Engineer: How does a small protein grip a helical surface where bulky tryptophans lie among charged side chains? The rings favor nonpolar cover, while the charges need water or a partner. That is the problem posed by this WXG100 family type VII secretion target.

Target sequence: MESELSDVRDELIELQQATDEAHAELTRLQEELGDAAQWTEEQHVTWRDAWEDAREPWWLLDTALEHYSDTIGLDRDELEAMVQKAAGHVPPPVED

Starting minibinder: SEEEEREKLEKKLKNFKDELDWVKKDRKEFVERAEERIEEIEESGGPSAERRIANVREFMKEFINWEEEYEEALEEEIEEVEEALAQ

Predicted structure:
């Protein structure tokens, strides 16, 4: 039981890290490449590929969080918070 | 030469317009997928439905903000190229 939860947690942490790394790659590319108007054709393709790559890990993470919270009976929000903390995720600014 | 410069500007303009079309299409498809997910969560319900919907909306906001910045940059450069070609 504890081992199964630990395995689920590790898989979710990997997904969270992949999502965060893809987001960081987009940010890095935006800073590296500068103004989009000055990009070469190759740079546009590079950014588009990174953009497309960044979407899928998030969808996979969302689906996995829902699946495992349902399967284990653990609160989705508690699972997500635990995964984010373990992955080193920096949450967006709190609005309220 | 002016001819070479104009040809470069026209190709640049086409590339920017093509990329702008891609961004608009991609955003529409992304929003549709996210809204479908929200509807699925609403239909299934459950104790964390509101938080899960908020998570989808936060995800949408982040990616839409990136596309909006890219779109604005493309539109500004399209305007600059069109002004240059009009001279």
């Amino acid at each position: 039981m504890e081992s199964e939860l630990s395995d689920v947690r590790d898989e979710l942490i990997e997904l969270q890290q992949a999502t965060d790394e893809a987001h960081a790659e987009l940010t890095r590319l935006q800073e590296e490449l500068g103004d989009a108007a000055q990009w070469t054709e190759e740079q546009h393709v590079t950014w588009r590929d990174a953009w497309e790559d960044a979407r899928e890990p998030w969808w996979l993470l969302d689906t996995a969080l829902e699946h495992y919270s349902d399967t284990i009976g653990l609160d989705r929000d508690e699972l997500e918070a635990m995964v984010q903390k373990a992955a080193g995720h920096v949450p967006p600014p709190v609005e309220d | 030469s002016e001819e070479e410069e104009r040809e470069k500007l026209e190709k640049k303009l086409k590339n920017f317009k093509d990329e702008l079309d891609w961004v608009k299409k991609d955003r529409k498809e992304f929003v549709e997928r996210a809204e479908e997910r929200i509807e699925e969560i609403e239909e299934s319900g459950g104790p964390s439905a509101e938080r899960r919907i908020a998570n989808v909306r936060e995800f949408m906001k982040e990616f839409i903000n990136w596309e909006e910045e890219y779109e604005e940059a493309l539109e500004e450069e399209i305007e600059e190229v069109e002004e240059a070609l009009a001279q």

Analyst: The structures and effects discussed here are model predictions, unverified by experiment. The binder is essentially two helices joined by a loop, and it begins with no reliable placement on the target.

Engineer: Do the binder substitutions K11M and R37K weaken or strengthen binding?

Analyst: Neither; predicted binding is steady. Both lie in the first helix, one removing a positive charge and one keeping it. The binder still finds no definite position, and the start remains the working design.

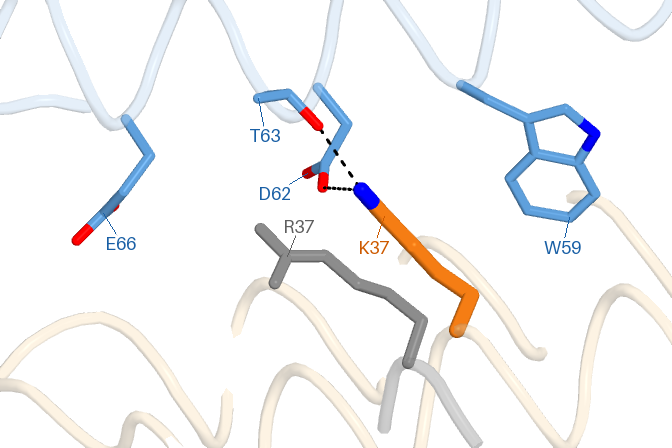
R37K near target Trp59, Asp62, Thr63 and Glu66, with the old side chain gray, the new one orange and target residues blue. In every panel, a dashed line is a polar contact in that particular model; the text goes by what most predictions agree on, which may be fewer bonds.

Engineer: Is the A34Y, F59V, E69H mutant a poorer binder than the working design?

Analyst: Yes, poorer in the prediction. The first helix gains a ring, while the second loses a phenylalanine and trades an acid for histidine. Neither design docks reliably, so contacts cannot explain the drop.

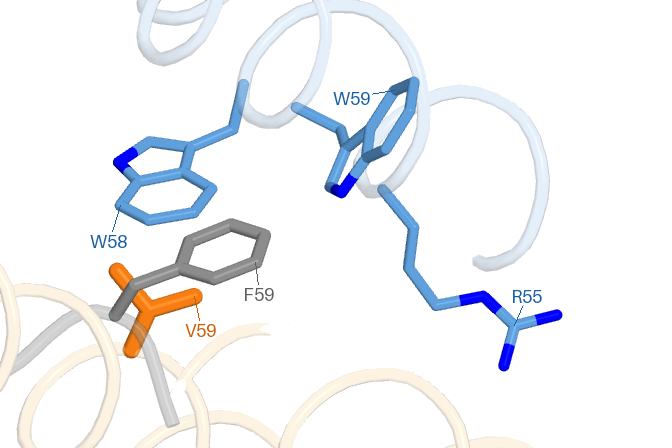
F59V with target Arg55, Trp58 and Trp59.

Engineer: Is A34D, R51Y, F63Q, E77D a stronger binder?

Analyst: No, it is predicted to be weaker. Nonpolar side chains at 34 and 63 become polar, but without a settled complex the cause is unclear.

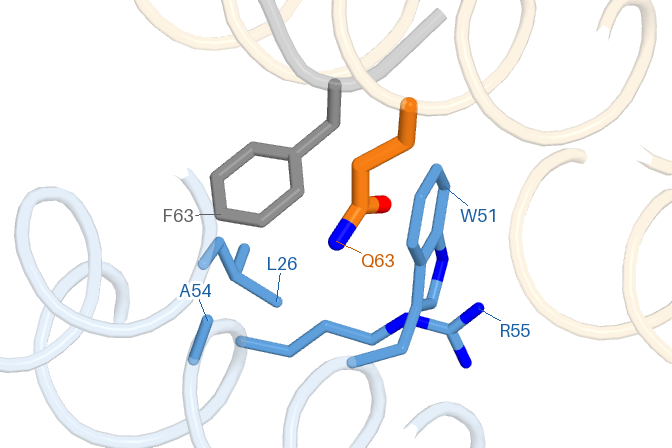
F63Q with target Leu26, Trp51, Ala54 and Arg55.

Engineer: What do E67A and A73G do to binding?

Analyst: They strengthen it greatly in the model, and a defined complex appears. On the second helix, Ala67 rests against target Trp51, and Gly73 grazes target Ala36. A methyl probably suits the indole ring better than a carboxylate, though the two substitutions cannot be separated. This becomes the working design.

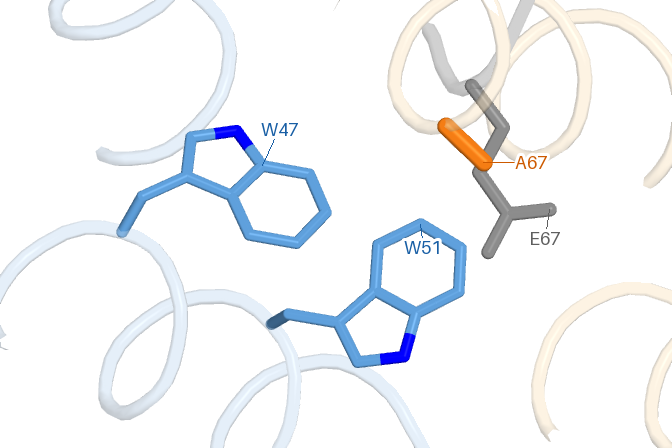
E67A with target Trp47 and Trp51.

Engineer: Is R33E, W66L, Y70A, E77N poorer than that?

Analyst: No, it is predicted to bind far better, and it is carried forward. Binder Arg33 pairs with the binder-facing charge of target residue 56 in the earlier complex; Glu33 instead forms a salt bridge with target Arg55 and hydrogen-bonds to target Trp59, keeping contact with that ring. On the second helix, Trp66 spans target His23, Leu26, Gln30 and Trp51, whereas Leu66 meets only Gln30. Ala70 gives up the tyrosine's contacts with target Trp39 and His44 but keeps Trp47. Asn77 retains a hydrogen bond to target His44 and adds one to the Ala37 backbone. Smaller side chains may let the helices seat better, with binder Lys12 and Asn15 now reaching target Glu41.

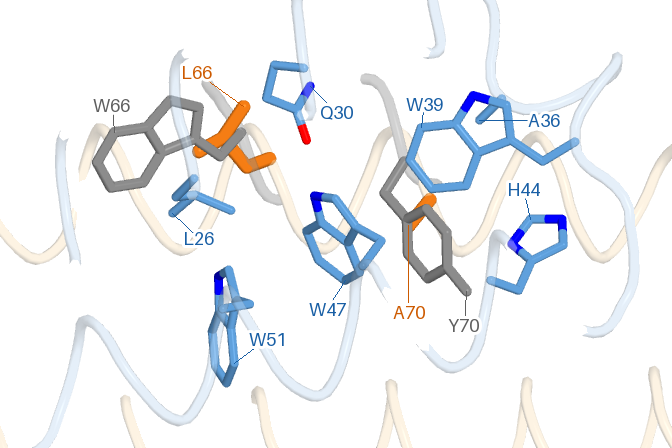
W66L and Y70A with target Leu26, Gln30, Trp39, His44, Trp47 and Trp51.

Engineer: Does K12Y, E19Y, F30G, E62N bind more strongly?

Analyst: No, about as well by prediction, so it is set aside. The binder shifts. Its position 12 leaves target Glu41, and Gly30 loses the phenylalanine's contacts with target Trp51, Arg55 and Trp59. Tyr19 trades a salt bridge to target Arg48 for hydrogen bonds to His44 and the Thr40 backbone, while position 62 switches from target His23 to Gln30. The new contacts may offset the losses.

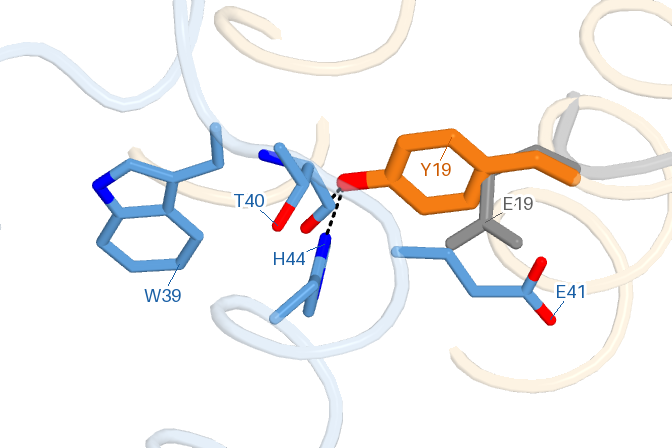
E19Y with target Trp39, Thr40, Glu41 and His44, the old binder overlaid on the new pose.

Engineer: Do F30L, V56L and G73P weaken or strengthen binding?

Analyst: They weaken predicted binding sharply. Leu30 keeps target Arg55 but loses both tryptophans, and Leu56 keeps target Trp59 but loses Trp58. Pro73 meets target Asp35 and may distort the second helix, since proline cannot donate a backbone hydrogen bond. Given the tolerated F30G mutant, losing the ring need not be the cause.

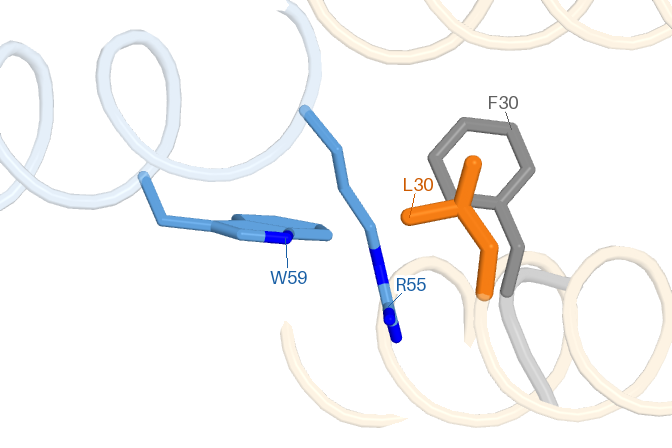
F30L with target Arg55 and Trp59, the old binder overlaid on the new pose.

Engineer: Is L66W, A67V, E69S, L74H poorer than the working design?

Analyst: Yes, far poorer in the model. The binder moves, and its restored Trp66 lies against target Ala36, Trp39 and Trp47 rather than Gln30. Val67 loses target Trp51, Ser69 makes no lasting contact, and position 74 moves from target His44 to Ala37. Added bulk at 66 and 67 may prevent close seating.

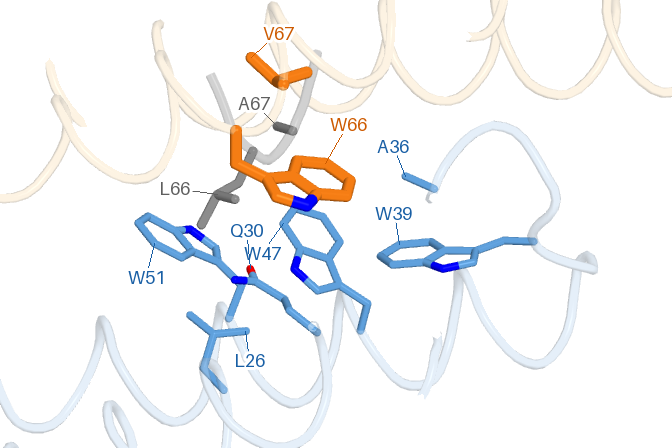
L66W and A67V with target Leu26, Gln30, Ala36, Trp39, Trp47 and Trp51.

Engineer: Is R27S, R52K, E69A stronger?

Analyst: No, it is expected to be much weaker. Binder positions 27 and 69 only skim the target, before and after. Near the start of the second helix, Arg52 bridges target Asp62 and Glu66, while Lys52 holds only Glu66. Arginine's broad guanidinium group may be better at spanning neighboring acids.

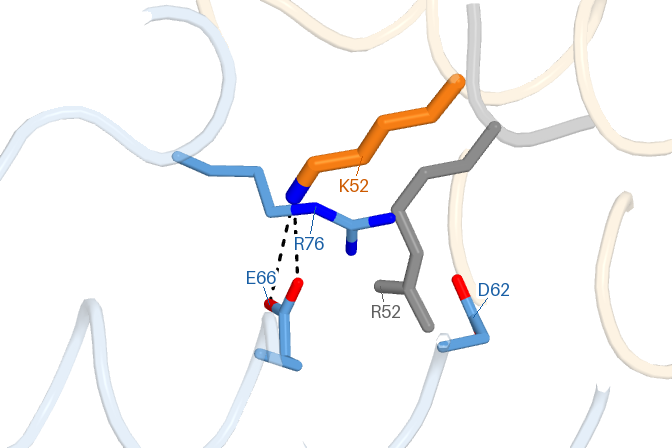
R52K with target Asp62, Glu66 and Arg76.

Engineer: Which way do R51K, R52L and G73I move binding?

Analyst: Far downward, as modelled. Lys51 still touches target Asp77 but lacks the arginine's salt bridges to Asp77 and Glu80. Leu52 stays against target Arg76 but cannot pair with Asp62 or Glu66, and Ile73 reaches target Trp39. Lost charge pairing is a plausible cause, as is bulk at 73.

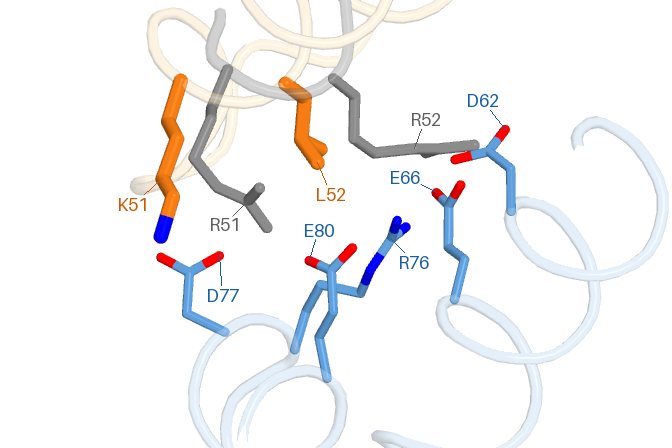
R52L and R51K with target Asp62, Glu66, Arg76, Asp77 and Glu80.

Engineer: Is F16W, F59L a poorer binder than the working design?

Analyst: Yes, the prediction is much poorer. Trp16 adds target Thr40 to the phenylalanine's contacts with Glu41 and His44. Binder Phe59 covers target Arg55, Trp58 and Trp59, whereas Leu59 reaches only Trp58. That patch may need a broad ring, although the larger residue at 16 could also disturb the fit.

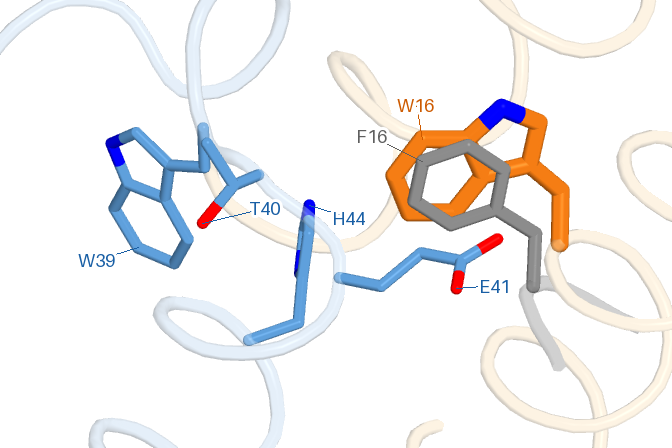
F16W with target Trp39, Thr40, Glu41 and His44.

Engineer: Does F30H with A34P give a stronger binder?

Analyst: No, a far weaker one is predicted. The binder shifts, and His30 leaves target Trp51, Arg55 and Trp59 for Arg48 and Glu52. Pro34 touches target Trp59 as alanine does, but proline may bend the first helix.

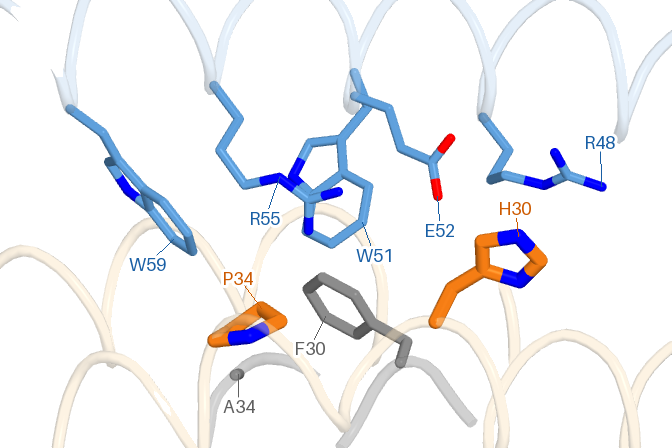
F30H and A34P with target Arg48, Trp51, Glu52, Arg55 and Trp59, the old binder overlaid on the new pose.

Engineer: Do E29M, F63Y and E69H weaken or strengthen binding?

Analyst: They weaken it, according to the model. Met29 loses a faint contact with target Arg55, while His69 gains target Ala36 and Trp39. Tyr63 keeps the phenylalanine's neighbors, target His23, Leu26, Trp51, Ala54 and Arg55, but its backbone no longer hydrogen-bonds to Trp51. The added hydroxyl may fit poorly there.

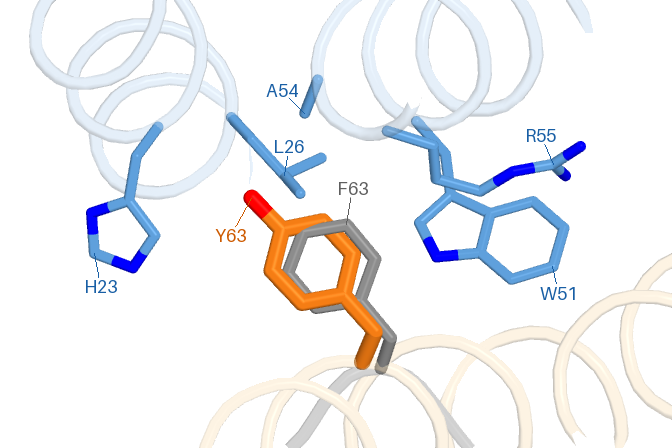
F63Y with target His23, Leu26, Trp51, Ala54 and Arg55.

Engineer: Is W22Y, R27E, E62R poorer than the working design?

Analyst: No, it is predicted to be equivalent, and is not kept. Tyr22 lies against target Arg48 as tryptophan does, and position 27 still just brushes target Trp51. Arg62 keeps a hydrogen bond to target His23 and adds Thr27. Charge seems to matter little at binder positions 27 and 62.

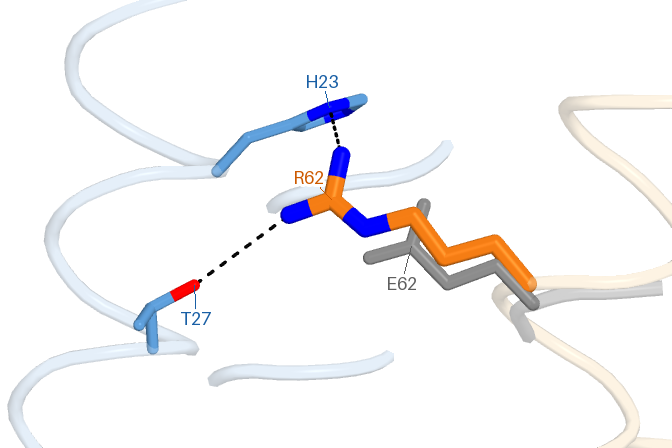
E62R with target His23 and Thr27.

Engineer: Is D26L, G46K, N77S a stronger binder?

Analyst: Yes, stronger in the prediction, and it becomes the working design. Binder Asp26 pairs with target Arg48 but sits close to the like charge of Glu52; Leu26 lies against both, giving up the bridge and removing the repulsion. In the loop, Lys46 forms salt bridges to target Glu66 and Asp70, where glycine has no steady contact. Ser77 keeps the hydrogen bond to the target's Ala37 backbone but drops His44. Either charge change could contribute.

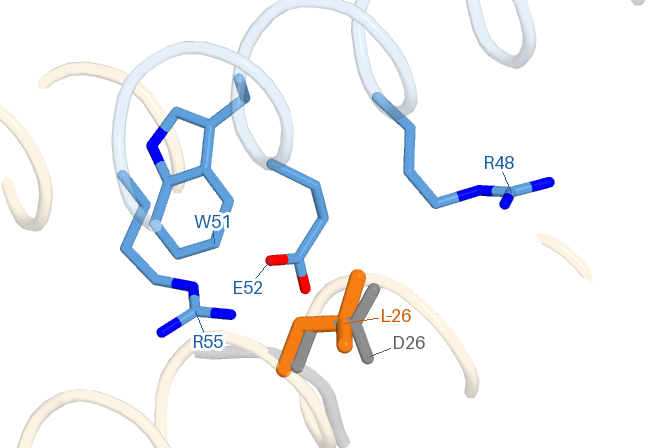
D26L with target Arg48, Trp51, Glu52 and Arg55.

Engineer: What is the effect of R27K and E76I?

Analyst: Predicted binding holds steady, so the working design stays. Lys27 loses a marginal contact with target Trp51, and Ile76 meets target Ala37 just as glutamate does. Both positions appear permissive.

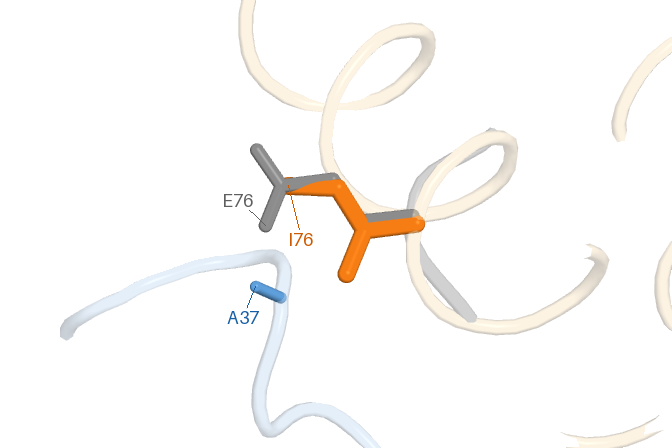
E76I with target Ala37.

Engineer: Is E19L, R52D, L74M a poorer binder?

Analyst: Yes, far poorer as computed. Leu19 touches target Val45 but loses His44 and the salt bridge to Arg48. Asp52 pairs with target Arg76 at the cost of the bridges to Asp62 and Glu66. Met74 keeps target His44. A negative charge probably suits this largely acidic patch badly, though position 19 may share the blame.

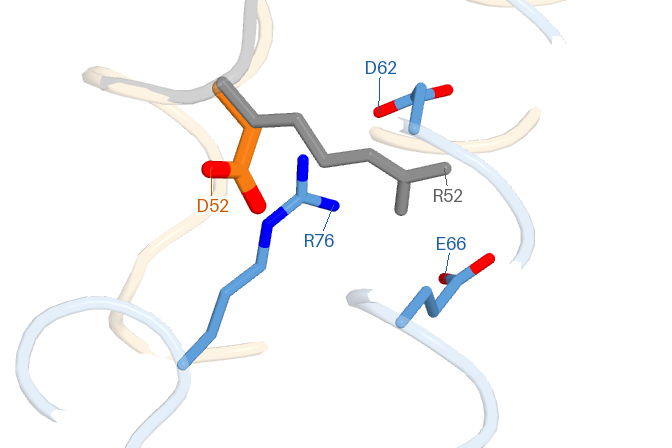
R52D with target Asp62, Glu66 and Arg76.

Engineer: Does K12L, N55H, E69D bind more strongly?

Analyst: No, it is expected to bind about as well, and is left aside. Leu12 keeps the contact with target Glu41, His55 keeps Trp58, and Asp69 remains at the fringe by target Ala36. The interface changes little.

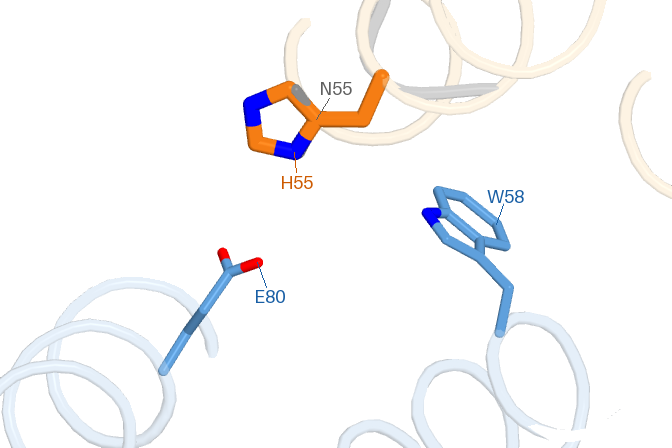
N55H with target Trp58 and Glu80.

Engineer: Do F30Y, E33V, N55Y and F63I weaken or strengthen binding?

Analyst: They weaken it greatly in the prediction. Tyr30 keeps the phenylalanine's contacts, and Tyr55 adds target Pro92 to Trp58. Val33 still touches target Trp59 but loses its hydrogen bond and the salt bridge to Arg55. Ile63 retains only target Trp51, leaving His23, Leu26, Ala54 and Arg55. The losses at 33 and 63 are the likeliest explanation.

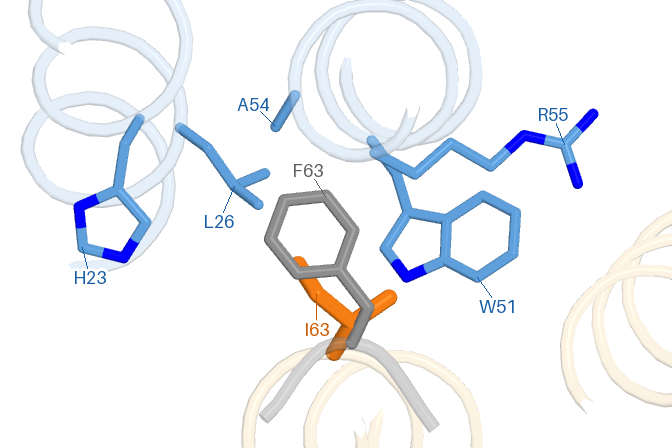
F63I with target His23, Leu26, Trp51, Ala54 and Arg55.

Engineer: Which design comes out best overall?

Analyst: The one carrying D26L, R33E, G46K, W66L, E67A, Y70A, A73G and E77S. It has a well-defined modelled interface and is predicted to bind far better than the start.

Final sequence: SEEEEREKLEKKLKNFKDELDWVKKLRKEFVEEAEERIEEIEESGKPSAERRIANVREFMKEFINLAEEAEEGLEESIEEVEEALAQ

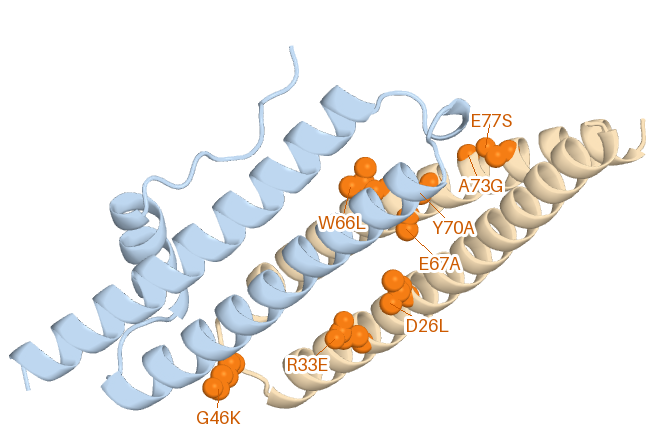
The whole final complex, with the target pale blue, the binder pale orange and side chains that differ from the start as orange spheres.

Engineer: So what does this target want from a binder?

Analyst: Substitutions come in groups, so each preference is an inference. The predictions favor phenylalanines at binder positions 59 and 63, covering target Trp58, Trp59 and Trp51, with Phe30 alongside, though one shifted arrangement manages without it. They favor alanines at 67 and 70 against target Trp51 and Trp47, with leucine at 66 and glycine at 73.

Around that core, they favor matched charges: binder Glu19 and Glu33 for target Arg48 and Arg55, Arg52 for target Asp62 and Glu66, and Lys46 for target Glu66 and Asp70. Neutral Leu26 suits the spot between target Arg48 and Glu52. Binder positions 12, 27, 62 and 76 look flexible. The predictions disfavor prolines within the helices, added bulk at 66, 67 and 73, and replacing Phe59, Phe63 or Arg52.